# Side chains at the interface of a minibinder and a FeoA family protein

The target, a FeoA family protein: MIPLGLLNPGEDGEIVEVRTIKPHCSGLCRDEREKGDVRVEDMGLRVGKRVEMLNNSSGPVLVKVDESRIAVDRGMAMKIMVRR

The starting minibinder, 88 residues long: SNYTRYVRVTVKGLIANMIVEPSGLVLVVLMFNGKDPGFKFLYKVDPNKNGMSEKGLKKVALDAFRIFLKHEKIPIKISLDKLKFKEN

In silico complex, binder last:
Amino acid sequence: MIPLGLLNPGEDGEIVEVRTIKPHCSGLCRDEREKGDVRVEDMGLRVGKRVEMLNNSSGPVLVKVDESRIAVDRGMAMKIMVRR
Amino acid sequence: SNYTRYVRVTVKGLIANMIVEPSGLVLVVLMFNGKDPGFKFLYKVDPNKNGMSEKGLKKVALDAFRIFLKHEKIPIKISLDKLKFKEN
């Protein structure tokens, strides 16, 4: 498996892991799941979804999932793991 | 703040409906001329810097608009100073 951010245009893969963006907590966080991770999945970047790379030159990467085009911050695209 | 913020940025028929999380996660759903063109944007800004300010969020919206306009080959010119910001 490889990070989504490393796909070249025209390549696709199945999302197998979406790494959590952990909040900066001073001992008060008790949640097993970060709110940011839920928002990423709600956009359609869920485990089991097939994603196609459309543009990966500079700035956010642009991908297609189902009928949507989703631009993803490159740092976050490196935390979304795909299986080709 | 520790609460989700809802922001709208507009310019020349473009609307960025932004959901801003305390963690610095920013989701943008774009509308153009009253229609949903099927573009969404997932950004991460530093929650401890001016990236969460009105100007910071306008810069995120501007980037999203430019990605959309470039991809759709729409020759509209936009700039930071022309953006209108509204927070609910």

The site centres on a target strand running from Ser68 to Val72. The binder lays its strand 4 alongside, and binder Gly38, Lys40 and Leu42 make backbone hydrogen bonds with target Arg69, Ala71 and Asp73. On one side, the binder's sheet covers target Val40, Met43 and Met76, all in helices. On the other, its helix 1 meets target Pro60 and Leu62.

Nothing here is measured: the structures and the effects on binding are all computed predictions. Substitutions are always in the binder, and each design is compared with the baseline, the best design so far.

## Strand 4 and its neighbours

What does phenylalanine 39 to leucine do to binding?

Result: Reduced binding is predicted, so the starting design remains the baseline. Both side chains rest against target Arg69, but the surroundings change: binder Pro37 and Glu72 gain polar contacts with that arginine, while binder His71 stops packing against it. An aromatic ring may cover this spot better.

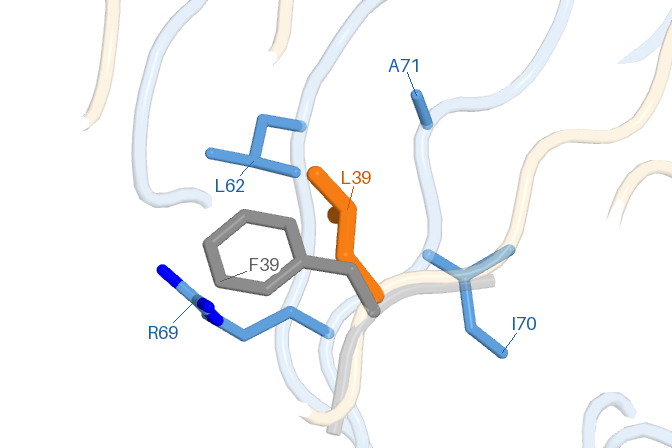
Phenylalanine 39 to leucine near target Leu62, Arg69 and Ala71, with the old side chain gray, the new one orange and target residues blue. Each close-up shows one of several predicted models, with close polar atoms joined by dashes; the text goes by what most predictions agree on, which may be fewer bonds.

Would we regret ordering phenylalanine 41 to leucine?

Result: No, predicted binding improves greatly, and this becomes the baseline. Leucine touches target Ala71 just as the ring does, and the gains lie nearby: binder Lys40 reaches target Ile70, binder Ile67 reaches target Ala71, and the backbone of binder Pro37 bonds to target Arg69. The smaller hydrophobic side chain may let strand and helix settle closer to the target.

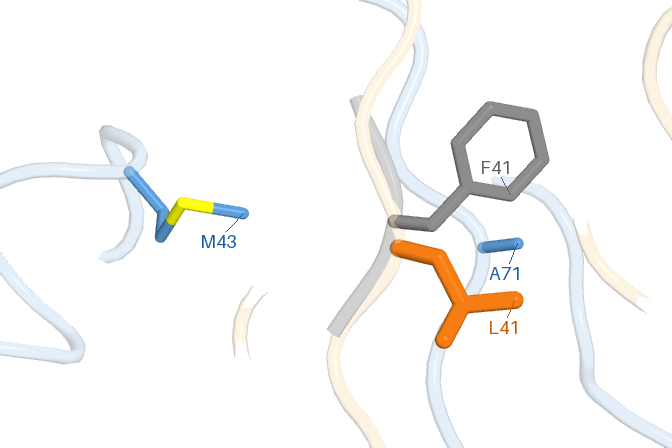
Phenylalanine 41 to leucine, with target Met43 and Ala71.

Does glycine 38 to lysine, with lysine 44 to methionine, improve, impair or maintain binding?

Result: It likely impairs binding severely, and the baseline stays. In the baseline, binder Gly38 pairs with the backbone of target Arg69, and binder Lys44 lies against target Met76. The new design cannot be placed reliably on the target, so there are no contacts to show which substitution is responsible.

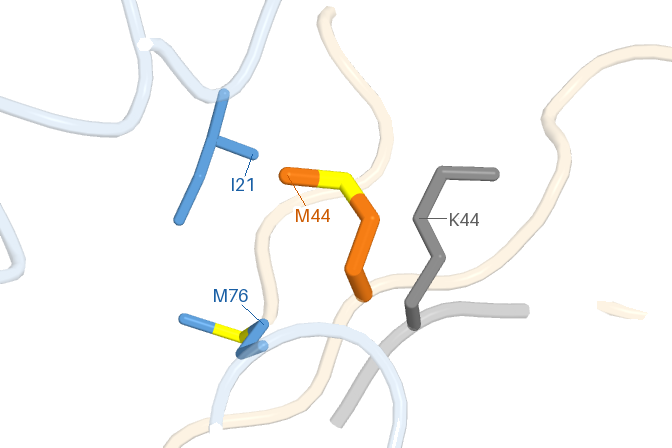
Lysine 44 to methionine, with target Ile21 and Met76.

Up, down or flat: binding after tyrosine 6 to glutamine and lysine 44 to tryptophan?

Result: Far down in the prediction, so neither is kept. Binder position 6 loses a glancing touch on target Arg39, while tryptophan retains the lysine's contact with target Met76. These small changes do not explain so large a drop.

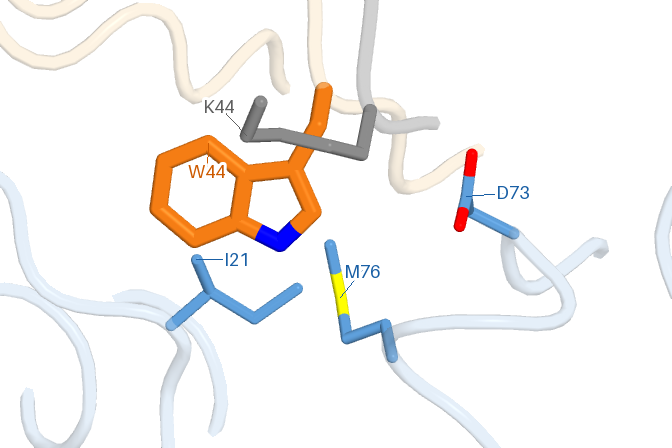
Lysine 44 to tryptophan, with target Ile21, Asp73 and Met76.

Do leucine 25 to methionine and lysine 44 to glutamine leave affinity intact?

Result: No, predicted affinity drops sharply, and the baseline holds. Both positions still touch target Met76, and the methionine adds target Gly36 and Arg39, though binder Lys40 loses target Ile70. Replacing binder Lys44 is common to this design and the previous two, which casts suspicion on it, but none tests it alone.

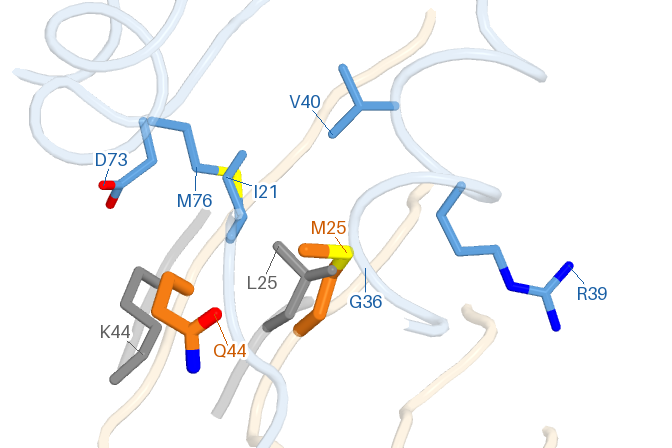
Leucine 25 to methionine and lysine 44 to glutamine, with target Gly36, Arg39 and Met76.

What follows from leucine 42 to isoleucine together with glutamate 72 to aspartate?

Result: Enhanced binding is predicted, and both enter the baseline. Isoleucine keeps the backbone bonds and the contacts with target Val40 and Met76, and adds target Met43, Leu45 and Ile70. Either acid at binder position 72 forms a salt bridge with target Arg69. A better fit of isoleucine in the hydrophobic patch is a plausible explanation, although the two effects are not separated.

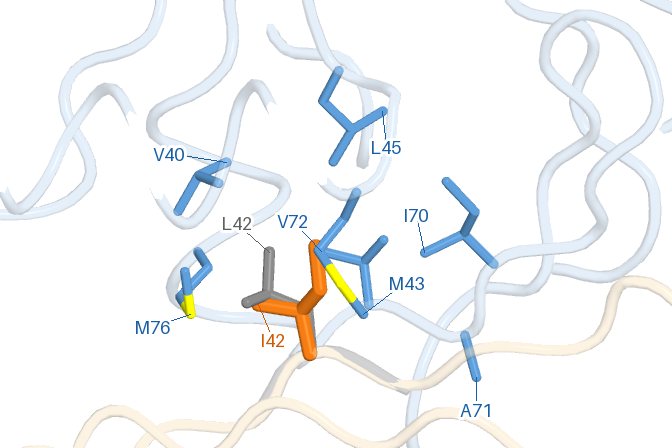
Leucine 42 to isoleucine, with target Val40, Met43, Leu45, Ile70 and Met76.

Would we regret glycine 38 to asparagine plus tyrosine 43 to valine?

Result: Not really; predicted binding is about the same, and the baseline stays. Asparagine preserves the bond to target Arg69, which uses only backbone atoms. Valine keeps the tyrosine's contact with target Asp73 but loses target Pro60, suggesting that the ring is dispensable.

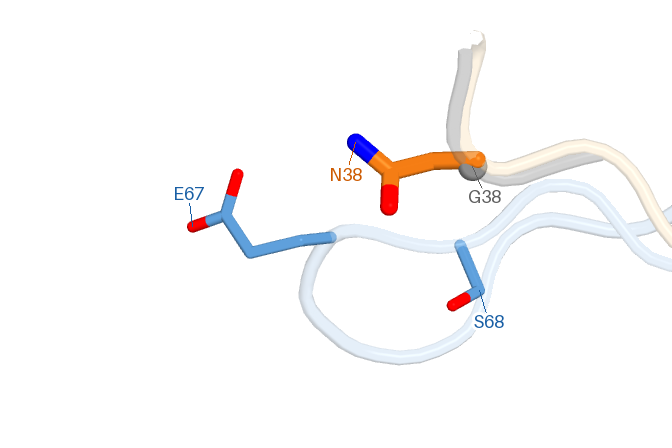
Glycine 38 to asparagine, with target Glu67 and Ser68.

## Helix 1 and the first two strands

Should glutamate 21 to lysine, with aspartate 63 to leucine, improve, impair or maintain binding?

Result: It is predicted to improve binding, and both are carried forward. Binder position 21 trades a salt bridge with target Arg39 for a hydrogen bond to the backbone of target Val38, a residue that binder Ile19 and Leu27 now touch too. On helix 1, where the aspartate has no lasting contact, leucine meets the nonpolar ring of target Pro60, as does binder Leu41. Either substitution, or both, could supply the gain.

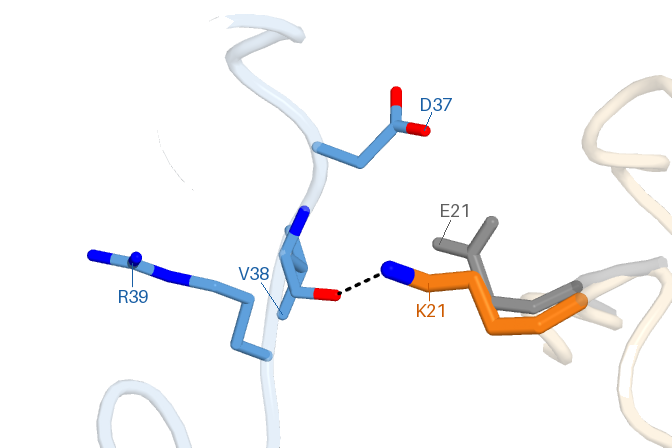
Glutamate 21 to lysine, with target Asp37, Val38 and Arg39.

Is binding up, down or flat after histidine 71 to methionine?

Result: Flat, as modelled, so histidine stays. Methionine lies against target Leu62 and Arg69 as histidine does, but without the hydrogen bond to the arginine. That bond seems to add little.

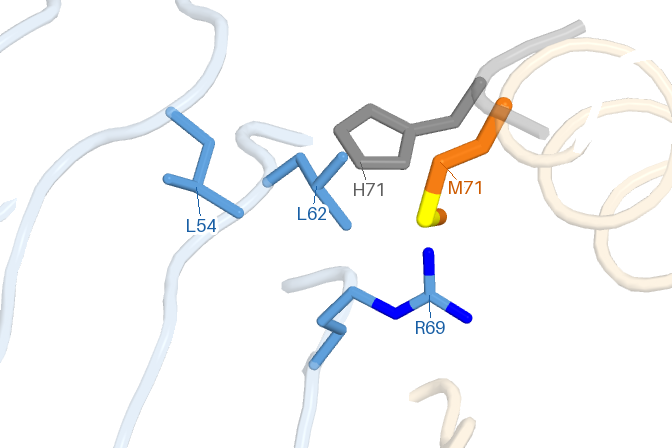
Histidine 71 to methionine, with target Leu54, Leu62 and Arg69.

Does tyrosine 6 to arginine leave affinity intact?

Result: Yes, predicted affinity is intact, and the baseline is unchanged. The tyrosine has no consistent partner in this baseline, and arginine only grazes target Gly36, as befits a position at the fringe of the interface.

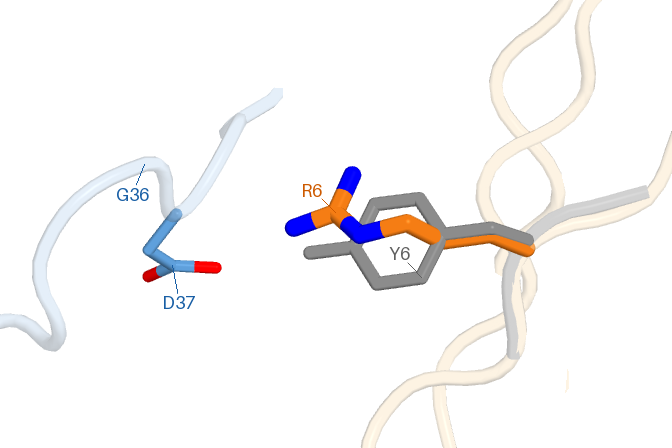
Tyrosine 6 to arginine, with target Gly36 and Asp37.

## Across the binder's sheet

What is the consequence of isoleucine 42 to arginine with lysine 44 to tyrosine?

Result: Reduced binding is predicted, and neither is kept. Arginine gives up the isoleucine's contacts with target Leu45, Ile70 and Met76 and its backbone bond to target Asp73. The binder shifts, with the arginine bonding to the backbone of target Val38 and the tyrosine to target Asp37. A charge probably suits the hydrophobic patch poorly, though losing binder Lys44 may also matter.

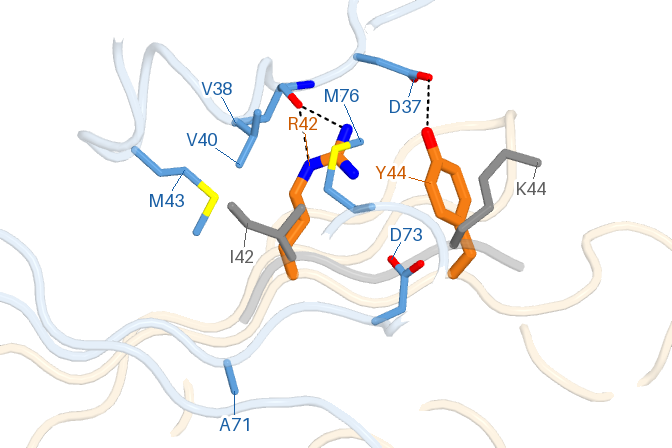
Isoleucine 42 to arginine and lysine 44 to tyrosine, with target Asp37, Val38, Val40 and Met43.

Would we regret ordering phenylalanine 39 to tyrosine with isoleucine 42 to serine?

Result: Probably; predicted binding gets worse, and the baseline stands. Tyrosine keeps the ring's contacts with target Leu62 and Arg69. Serine retains the backbone bonds but none of the isoleucine's packing, and binder Leu25 and Val29 also lose touch with the target's helices. Strand pairing alone appears unable to make up for the lost hydrophobic contact.

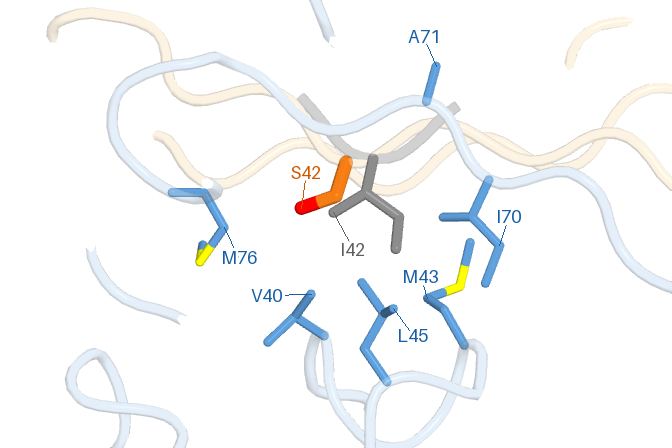
Isoleucine 42 to serine, with target Val40, Met43, Leu45, Ile70 and Met76.

Do threonine 4 to arginine and isoleucine 19 to valine improve, impair or maintain binding?

Result: They likely maintain it, leaving the baseline as it is. Where threonine only brushes target Asp37, arginine forms salt bridges with target Glu34 and Asp37. The shorter valine nearly loses target Val38. The effects may cancel, or both may be small.

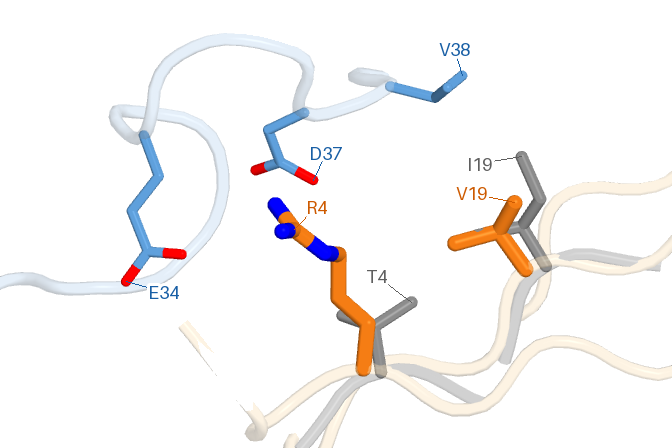
Threonine 4 to arginine and isoleucine 19 to valine, with target Glu34, Asp37 and Val38.

Up, down or flat: phenylalanine 39 to tyrosine with leucine 41 to proline?

Result: Predicted binding is far down, and the design is set aside. In the baseline, binder Phe39 touches target Leu62 and Arg69, and binder Leu41 touches target Pro60 and Ala71. The new design yields no trustworthy arrangement of the complex. Proline lacks a backbone NH and fits strands poorly, so it may distort strand 4, but it is not tested alone.

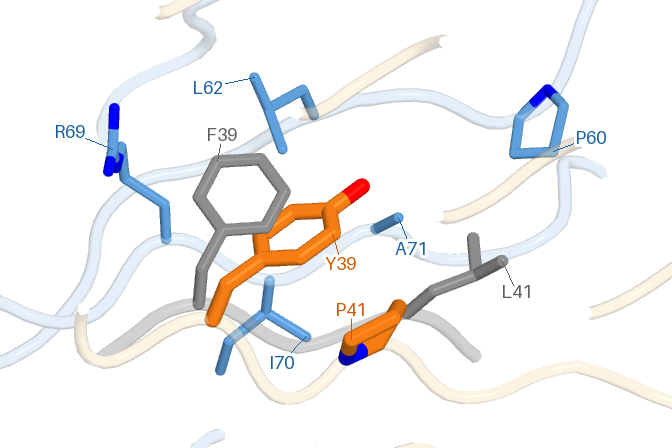
Phenylalanine 39 to tyrosine and leucine 41 to proline, with target Pro60, Leu62, Arg69 and Ala71.

## Along the target strand

How does binding respond to valine 29 to arginine with histidine 71 to aspartate?

Result: Essentially unaltered binding is predicted, so the baseline remains. Arginine touches target Met43 as valine does, presumably through its hydrocarbon stem. Aspartate stays against target Leu62 and replaces the histidine's hydrogen bond to target Arg69 with a salt bridge.

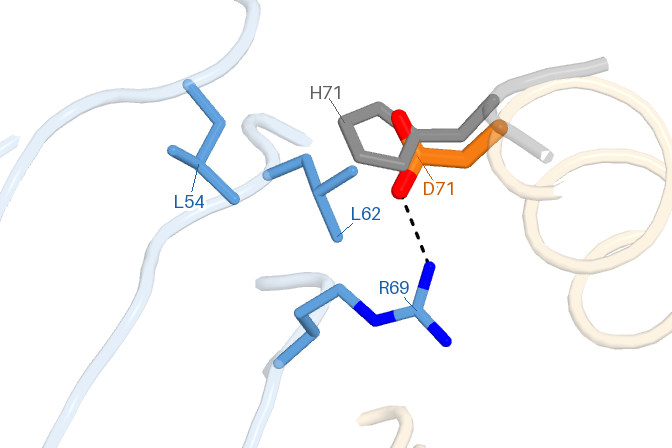
Histidine 71 to aspartate, with target Leu54, Leu62 and Arg69.

Is glycine 38 to glutamate an order we would regret?

Result: Not really; computed binding hardly changes, and glycine stays. The backbone bond to target Arg69 survives, and the new side chain adds a hydrogen bond to target Ser68. Such a bond may earn little because water can satisfy the same groups.

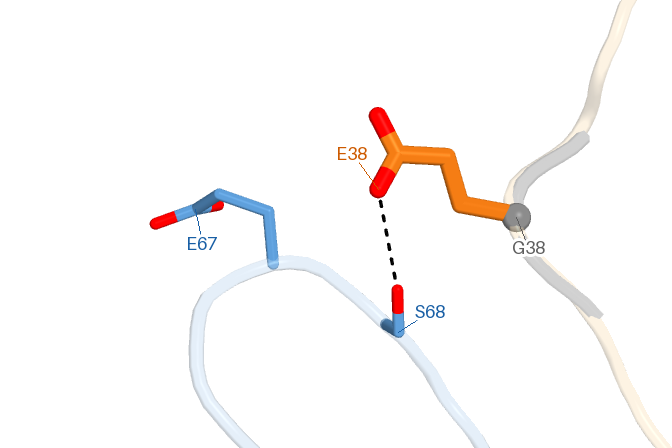
Glycine 38 to glutamate, with target Glu67 and Ser68.

Will threonine 4 to arginine and histidine 71 to arginine improve, impair or maintain binding?

Result: They are expected to maintain it, and neither is adopted. Binder Arg4 again pairs with target Glu34 and Asp37. Binder Arg71 lies against target Leu54 and Leu62, but puts a positive charge near target Arg69 in place of a hydrogen bond. Any repulsion seems mild or offset.

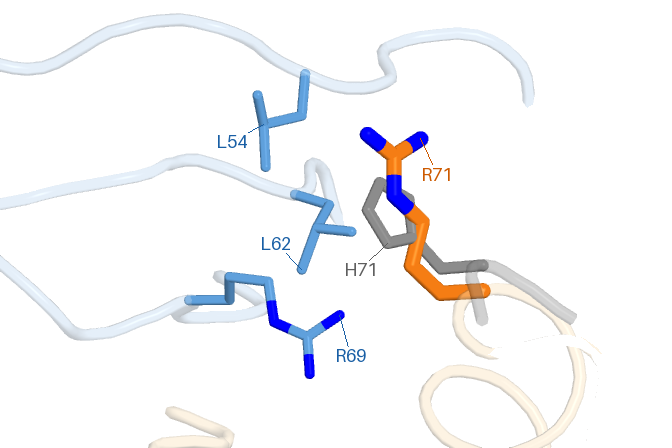
Histidine 71 to arginine, with target Leu54, Leu62 and Arg69.

Does binding go up, go down or stay flat with tyrosine 43 to glutamine and aspartate 72 to valine?

Result: Flat in the prediction, with no change of baseline. Glutamine loses target Pro60 but hydrogen-bonds to target Asp73. Valine gives up the salt bridge to target Arg69, which therefore looks optional in this setting.

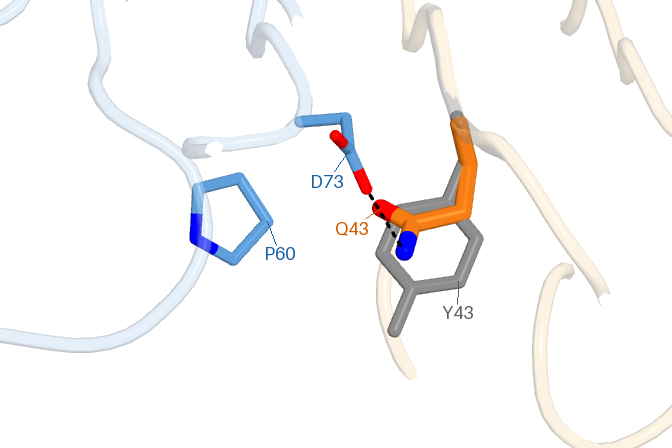
Tyrosine 43 to glutamine, with target Pro60 and Asp73.

Does leucine 41 to glutamate leave affinity intact?

Result: No, predicted affinity falls steeply, and leucine stays. Glutamate still touches target Ala71 but loses target Pro60. Its neighbours loosen too: binder Lys40 loses a hydrogen bond to target Met43, binder Ile42 loses target Met76, and binder Tyr43 loses target Asp73. The likely cost is placing a charge in a snug, nonpolar spot.

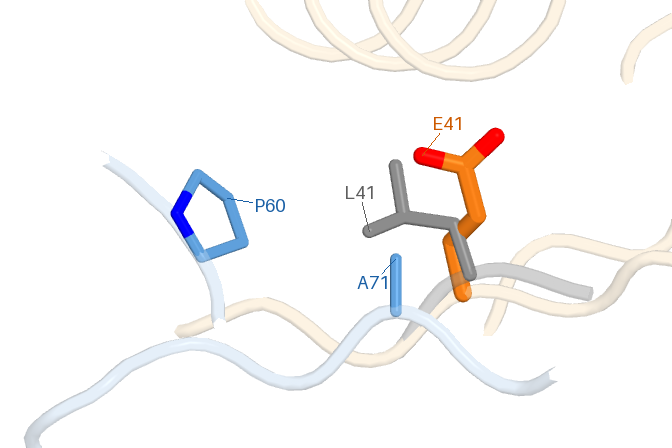
Leucine 41 to glutamate, with target Pro60 and Ala71.

## The whole interface

The best design overall: SNYTRYVRVTVKGLIANMIVKPSGLVLVVLMFNGKDPGFKLIYKVDPNKNGMSEKGLKKVALLAFRIFLKHDKIPIKISLDKLKFKEN

It carries phenylalanine 41 to leucine, leucine 42 to isoleucine, glutamate 72 to aspartate, glutamate 21 to lysine and aspartate 63 to leucine. Its predicted binding is far better than that of the starting design, and its interface is modelled with confidence.

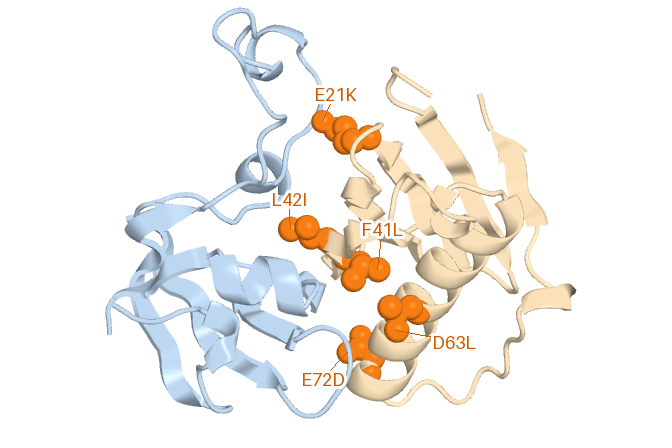
The final complex, with the target pale blue, the binder pale orange and the side chains that differ from the start as orange spheres.

What does this target want? The predictions favor a binder strand paired with the backbone of target Arg69, Ala71 and Asp73, with hydrophobic side chains on both faces. The clearest case is binder position 41, where leucine, against target Pro60 and Ala71, far outperforms phenylalanine and glutamate. Evidence from paired substitutions favors binder Ile42 in the patch around target Val40, Met43 and Met76, binder Leu63 against target Pro60, and binder Lys21 beside the backbone of target Val38. At binder position 39, phenylalanine is preferred to leucine.

The predictions are tolerant at binder positions 4, 43, 71 and 72, and extra polar contacts at the rim bring no clear gain. They argue against glutamate at binder position 41 and, with less certainty about the cause, against proline there, against arginine or serine at position 42, and against replacing binder Lys44.